Side-chain changes in a nanobody modelled against a DUF1508 protein

The target is a DUF1508 domain-containing protein from Actinomycetes, possibly a single domain of it.

Target sequence: MFNFKVTPDGQGSYVVSAGTRDILIWEKTAKNRSVSNLMEAFTMQDAYSLAHAASKRQGLFTGSLSDFESQCDMEIVAEDEPDPTNPDR

The site combines the target's N-terminal residues M1 to F4, the stretch from A18 to L24, a helix spanning V35 to E40, nearby F42, and the segment from I76 to E81, which ends in acidic residues. The binder is a 126-residue nanobody, numbered sequentially rather than by an antibody scheme.

Starting design: QVQLVESGGGLVQAGDSLRLSCAASGRNLSNALMAWFRQAPGKEREFVAAIFWSEDDAYYADSVRGRFTISKDNAKNTVNLRMNSLKSEDTAIYYCAALVYFYDSSGGSPKATTYWGQGTQVTVSS

Folding the sequences together gives this model.
Amino acid sequence: MFNFKVTPDGQGSYVVSAGTRDILIWEKTAKNRSVSNLMEAFTMQDAYSLAHAASKRQGLFTGSLSDFESQCDMEIVAEDEPDPTNPDR
Amino acid sequence: QVQLVESGGGLVQAGDSLRLSCAASGRNLSNALMAWFRQAPGKEREFVAAIFWSEDDAYYADSVRGRFTISKDNAKNTVNLRMNSLKSEDTAIYYCAALVYFYDSSGGSPKATTYWGQGTQVTVSS
């Protein structure tokens, strides 16, 4: 799953996980959205729109993508786990 | 670093089955979206199938749905593509791919990176 840390203005942060179900819903929100396009060029706009779709489905945000973009800071929670034999390198 | 190595390609006849494997190594990929793509001569690379390591549900291109199955083996750290009822239009180089986010070396903003294998040739003769 992709993980996003969302901080709505004036509120505490939450983490939302986007899995296959969220990607399927996200594809239906615009004609140019697809897993294929994600795999070839994953942009910050894609990240925001996917985090928005997952937040809406999971009941963590109410509003449009434009509302989400204007009212929320979003961070991608990345994989940064080091090699077990060479930590944090 | 992430390394992806495909295997299992070859020459088969139409109607045959073939199984591709993708061995993944390097960093923790537990949140990665794993995928197969293919590229036929003179054509753009096209999506075939995808699966998250963390989930069992898979996503398929329409042209392969019902014939191909993507699966994972967490113990072997491999992603597999079972190809049934092969057709001549399935002839292509098949690439394993992984979409992940990593923090850069300075701990700044994470970057989305798609890693690609070198590919394995599948040729389906009619």
């Amino acid at each position: 799953m992709f993980n996003f840390k969302v901080t709505p203005d004036g509120q505490g942060s939450y983490v939302v996980s986007a899995g296959t179900r969220d990607i399927l819903i996200w594809e239906k929100t615009a004609k140019n959205r697809s897993v294929s396009n994600l795999m070839e060029a994953f942009t910050m706009q894609d990240a925001y729109s996917l985090a928005h779709a997952a937040s809406k489905r999971q009941g963590l945000f109410t509003g449009s993508l434009s509302d989400f973009e204007s009212q929320c800071d979003m961070e991608i929670v990345a994989e940064d786990e080091p090699d077990p034999t060479n930590p944090d390198r | 670093q992430v390394q992806l190595v495909e295997s299992g390609g070859g020459l088969v006849q139409a109607g045959d089955s073939l199984r591709l494997s993708c061995a993944a190594s390097g960093r923790n990929l537990s949140n990665a979206l794993m995928a197969w793509f293919r590229q036929a001569p003179g054509k753009e690379r096209e999506f075939v199938a995808a699966i998250f390591w963390s989930e069992d549900d898979a996503y398929y291109a329409d042209s392969v749905r019902g014939r191909f199955t993507i699966s994972k083996d967490n113990a072997k750290n491999t992603v597999n593509l079972r190809m049934n009822s092969l057709k001549s239009e399935d002839t292509a180089i098949y690439y394993c791919a992984a979409l992940v986010y990593f923090y850069d070396s300075s701990g700044g903003s994470p970057k989305a990176t798609t890693y690609w294998g070198q590919g394995t040739q599948v040729t389906v003769s009619s």

All structures and outcomes here are model predictions, not experimental results. Each step changes one binder residue in the working design, the best so far.

Applied to the starting design, Y103R in CDR3 is predicted to be binding-neutral and is not kept. The tyrosine rests against target A78 and D80, whereas arginine forms a salt bridge with target E75 and backbone hydrogen bonds with E79 and E81. The polar gains may merely offset the lost packing.

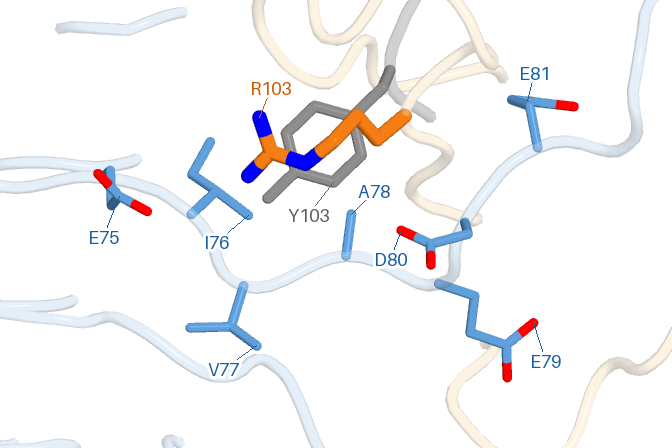
Y103R beside target E75 and A78 to E81, with the old side chain gray, the new one orange and target residues blue. Each close-up shows one of several predicted models, with close polar atoms joined by dashes; a bond that most other predictions lack is treated as absent in the text.

Should F52Y be adopted in CDR2, the target is expected to be held far more weakly, so it is dropped. Phenylalanine lies against target M1, F2, G19 and I23. The tyrosine variant cannot be placed with confidence, so poor tolerance of the added hydroxyl is only an inference.

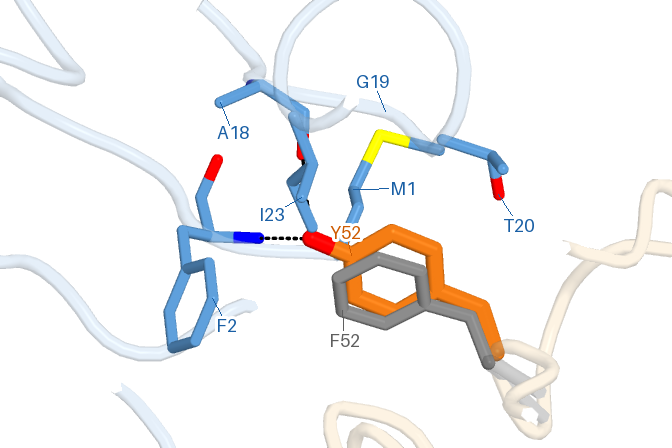
F52Y with target M1, F2, G19 and I23.

The complex bearing N28S in CDR1 is predicted to be about as tight as before, and asparagine stays. It only grazes target E79, and serine only grazes D80, consistent with a peripheral position.

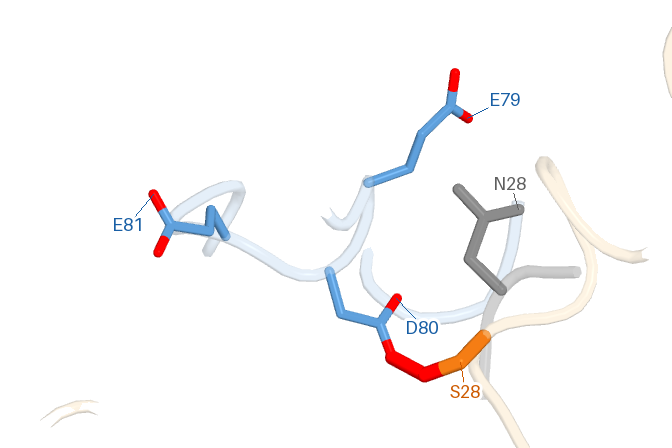
N28S near target E79 and D80.

A112W in CDR3 has no clear predicted effect on binding and is set aside. Tryptophan extends alanine's contact with target F42 to F2 and I76. However, binder Y101 loses F42 and binder P110 loses I76, suggesting that the large ring displaces existing packing.

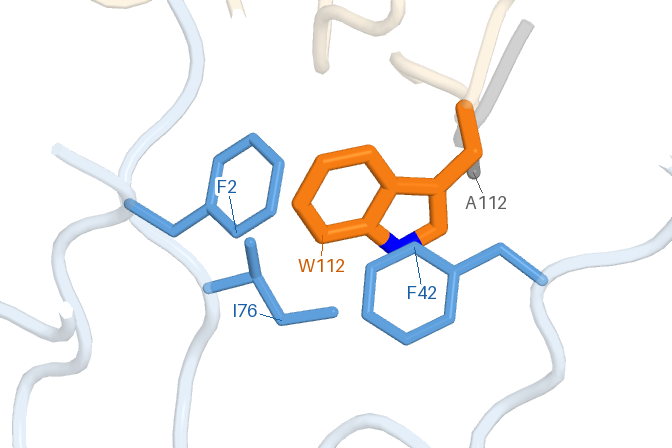
A112W with target F2, F42 and I76.

With Y59I in CDR2, the target is expected to be held far more tightly, and this becomes the working design. Tyrosine contacts target L24, E27 and V35 and hydrogen-bonds to E27. Isoleucine gives up E27, retains L24 and V35, and adds T20 and I23. A branched aliphatic side chain apparently suits this largely nonpolar helical surface better than a phenol does.

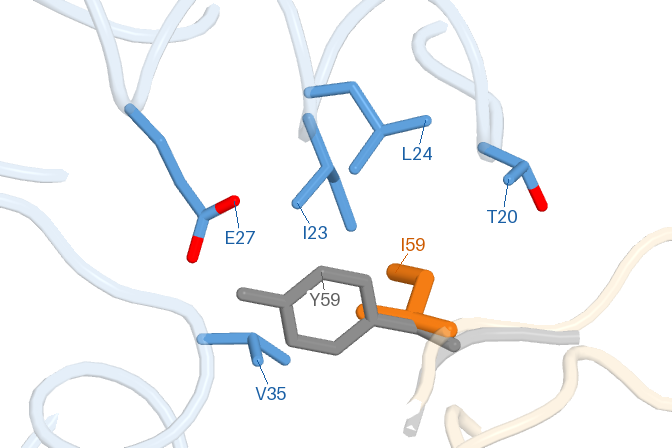
Y59I with target T20, I23, L24, E27 and V35.

The complex with Y101F in CDR3 is predicted to be tighter, and the change is carried forward. Both rings sit against target F2, F42, I76 and A78, so new partners do not explain the gain. Removing the hydroxyl plausibly avoids burying a polar group among nonpolar side chains.

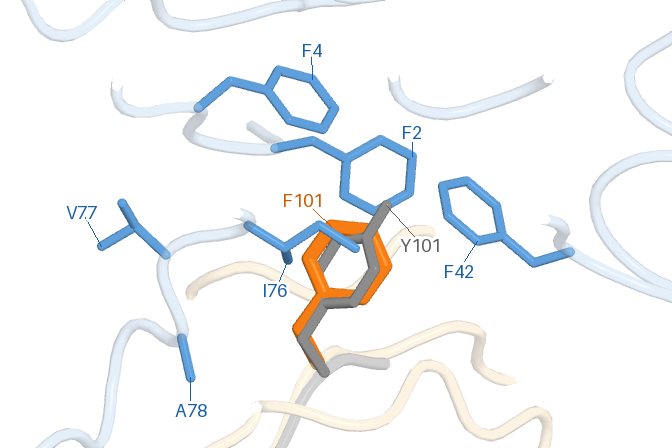
Y101F with target F2, F42, I76 and A78.

Applied to the working design, L33M in CDR1 is modelled as binding-neutral and is not retained. Methionine preserves leucine's contacts with target F2 and M39 and also reaches I23. Its greater flexibility may cancel the benefit of that reach.

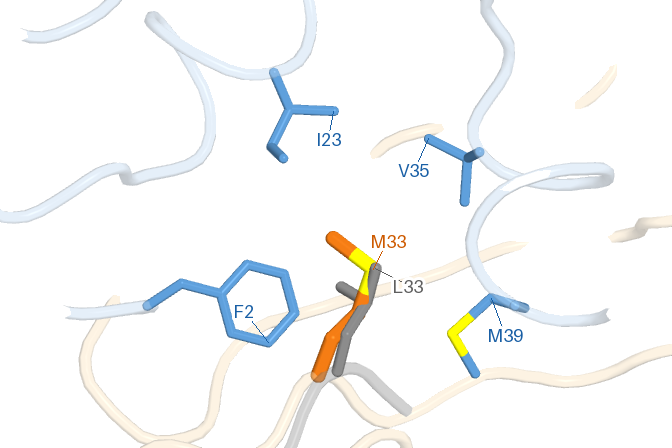
L33M with target F2, I23 and M39.

Should A50I enter CDR2, the predicted hold on the target weakens, so alanine remains. Alanine scarcely reaches target V35, while isoleucine presses against V35 and I23. Binder F52 gains target T20, but binder L99 loses target L38, suggesting that the added bulk disturbs neighbouring packing.

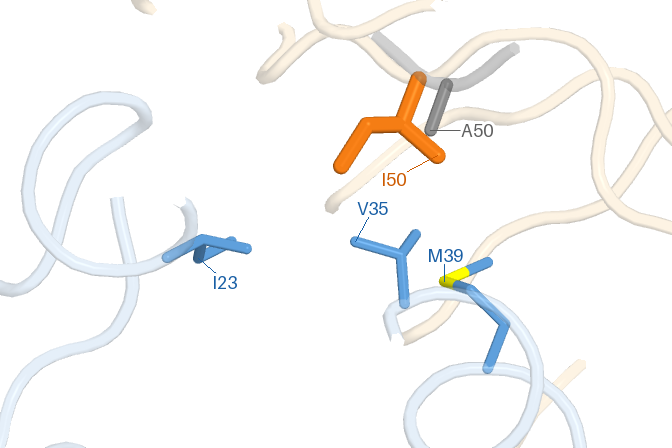
A50I with target I23, V35 and M39.

The complex carrying G107S in CDR3 is predicted to be tighter, and serine joins the working design. Neither residue makes a lasting contact with the target. Binder F101 trades target A78 for V77, and binder Y103 loses its packing and hydrogen bond with A78. These shifts do not readily explain the gain, though serine may restrict the loop's flexibility.

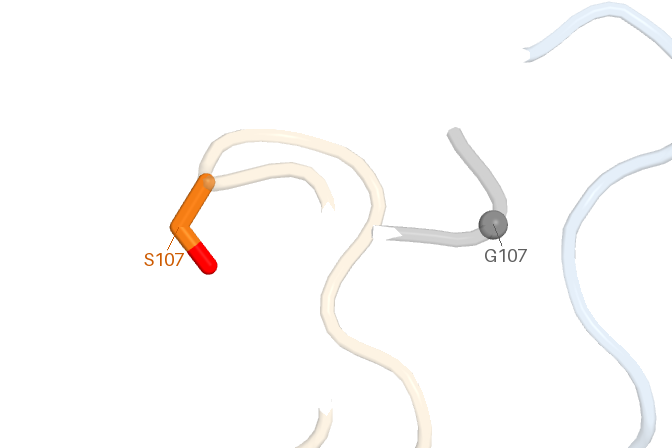
G107S with the old binder laid onto the new pose and no target residue close enough to be drawn.

L29V in CDR1 leaves predicted binding about the same and is not taken up. Both side chains merely brush target E79. Binder S30 acquires hydrogen bonds to E79, without evident benefit.

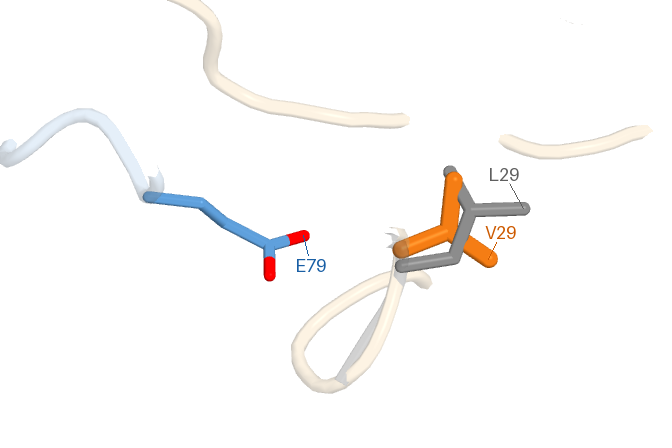
L29V near target E79.

If N31L is adopted in CDR1, the target is expected to be held about equally tightly, so asparagine stays. Leucine keeps the packing and backbone hydrogen bond to target E79 and adds a backbone bond with target M1. The asparagine amide therefore seems dispensable.

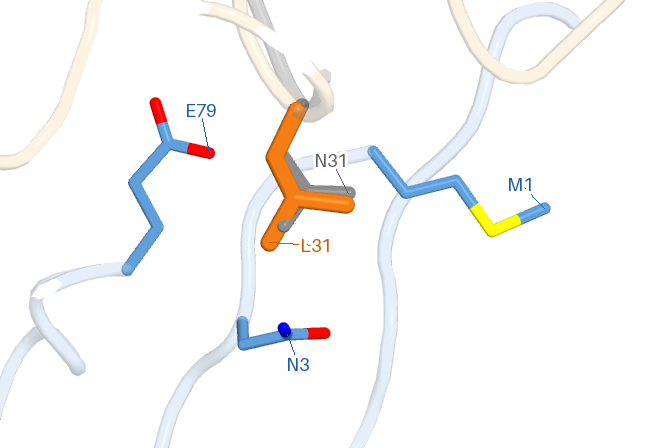
N31L with target M1, N3 and E79.

The modelled complex with G108N in CDR3 is essentially as tight as that of the working design, which stands. Neither residue steadily engages the target, although binder Y103 gains contact with target D80.

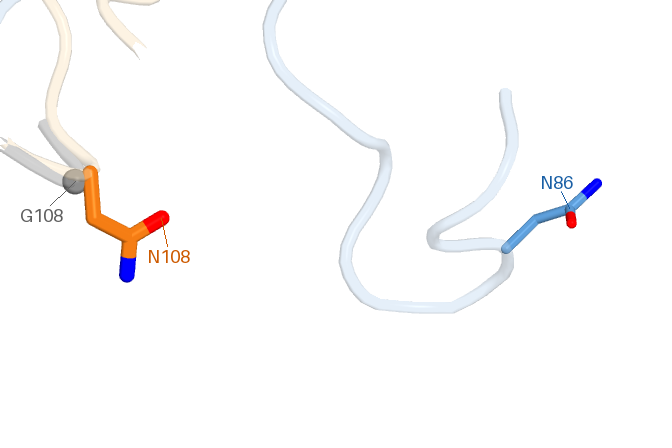
G108N with target N86.

G108D, at the same position, is computed to be binding-neutral and is left out. Aspartate also has no persistent target contact, and binder P110 loses target A78. The position appears to tolerate small polar residues, charged or not.

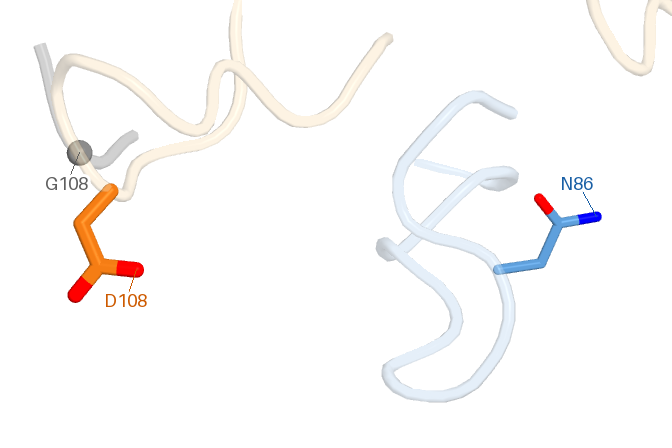
G108D with target N86.

With L99I in CDR3, the expected hold on the target is far weaker, and leucine is retained. Leucine contacts target F2, L38, M39 and F42, but isoleucine keeps only M39. The pose shifts, with binder L33 losing target F2 and binder N31 losing target E79. Because these residues are isomers, shape is the likely cause: branching next to the backbone seems to fit this hydrophobic patch poorly.

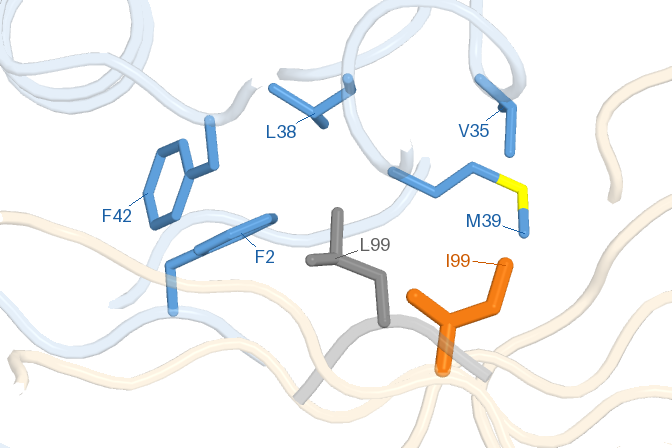
L99I with target F2, L38, M39 and F42.

The complex bearing N31D in CDR1 is predicted to be little different in tightness, and the working design is unchanged. Aspartate preserves asparagine's contacts with target E79 and adds a hydrogen bond to target N3. It also puts a negative charge beside E79, which may offset that bond.

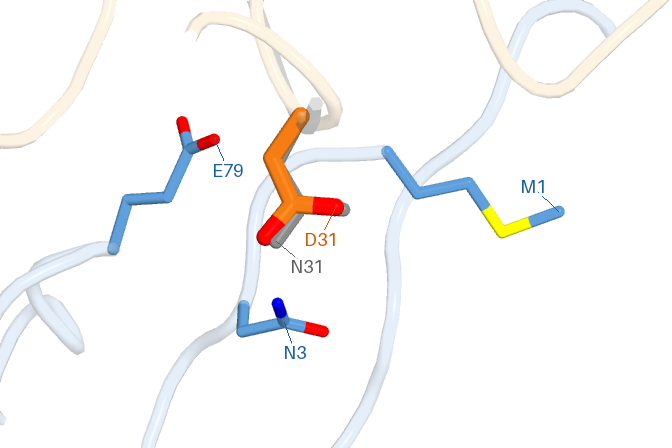
N31D with target M1, N3 and E79.

Applied to the working design, F52Q in CDR2 is predicted to disfavor binding and is discarded. Glutamine hydrogen-bonds to the target backbone at A18 and T20 and still touches G19, but loses phenylalanine's packing against M1, F2 and I23. Binder E55 also loses its hydrogen bonds to target T20. Together with the tyrosine result, this suggests that the position needs a fully nonpolar side chain.

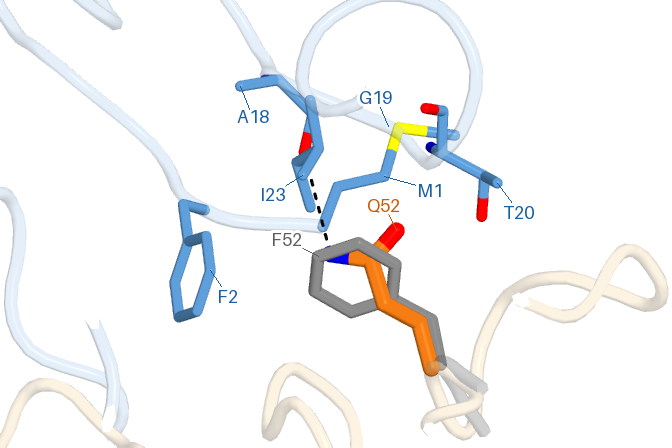
F52Q with target M1, F2, A18, G19, T20 and I23.

Should N28Y be adopted in CDR1, the modelled hold on the target stays about the same, so it is passed over. Tyrosine lies against target E79 and D80, where asparagine only skims E79, while binder N31 loses its backbone bond to E79 and picks up target M1. As with serine, rearranging this edge seems to matter little.

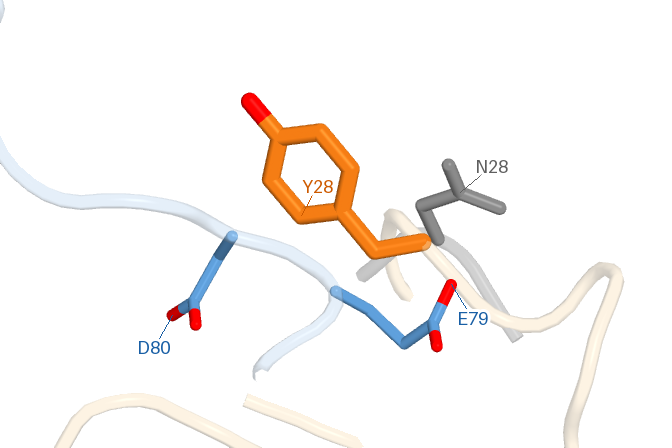
N28Y with target E79 and D80.

The complex with A35V in CDR1 is predicted to be about as tight as before, and alanine is kept. Alanine lightly touches target M39, whereas valine meets the target's own V35. Binder L33 trades target M39 for V35, and framework F37 and R45 lose their packing and salt bridge, respectively, with target E40. Gains and losses appear to balance.

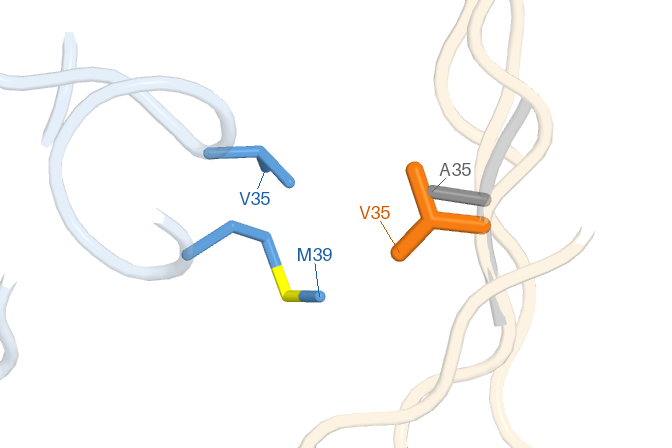
A35V with target V35 and M39.

The best design overall is Y59I+Y101F+G107S, which has a confidently modelled interface and is predicted to bind far better than the start.

Final design: QVQLVESGGGLVQAGDSLRLSCAASGRNLSNALMAWFRQAPGKEREFVAAIFWSEDDAIYADSVRGRFTISKDNAKNTVNLRMNSLKSEDTAIYYCAALVFFYDSSSGSPKATTYWGQGTQVTVSS

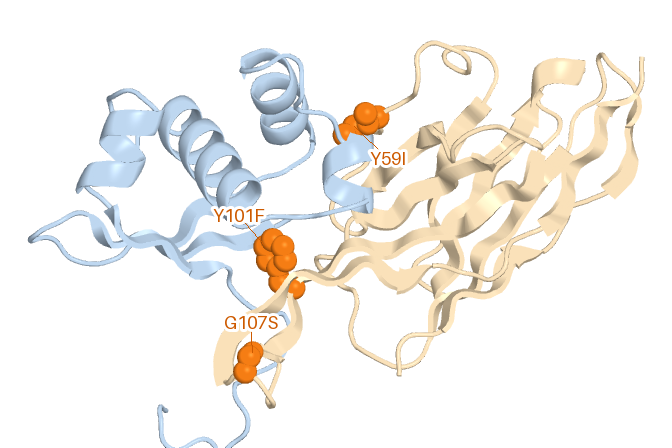
The final complex, with the target pale blue, the binder pale orange and side chains that differ from the start as orange spheres.

For this target, the predictions favor closely fitted nonpolar side chains: phenylalanine at binder position 52 against target M1, F2, G19 and I23; isoleucine at 59 against T20, I23 and L24; leucine at 99 against F2, L38, M39 and F42; and phenylalanine at 101 against F2, F4, F42, I76 and V77. They also favor serine at 107, for reasons the contacts leave open. Hydrogen bonds from binder S54, E55, D57 and T114 and the salt bridge from R45 surround this core, though none is tested directly.

The predictions argue against tyrosine at binder positions 52, 59 and 101, glutamine at 52, and isoleucine at 50 or 99. Extra contacts along the target's acidic segment bring no clear predicted gain, so the hydrophobic fit takes priority.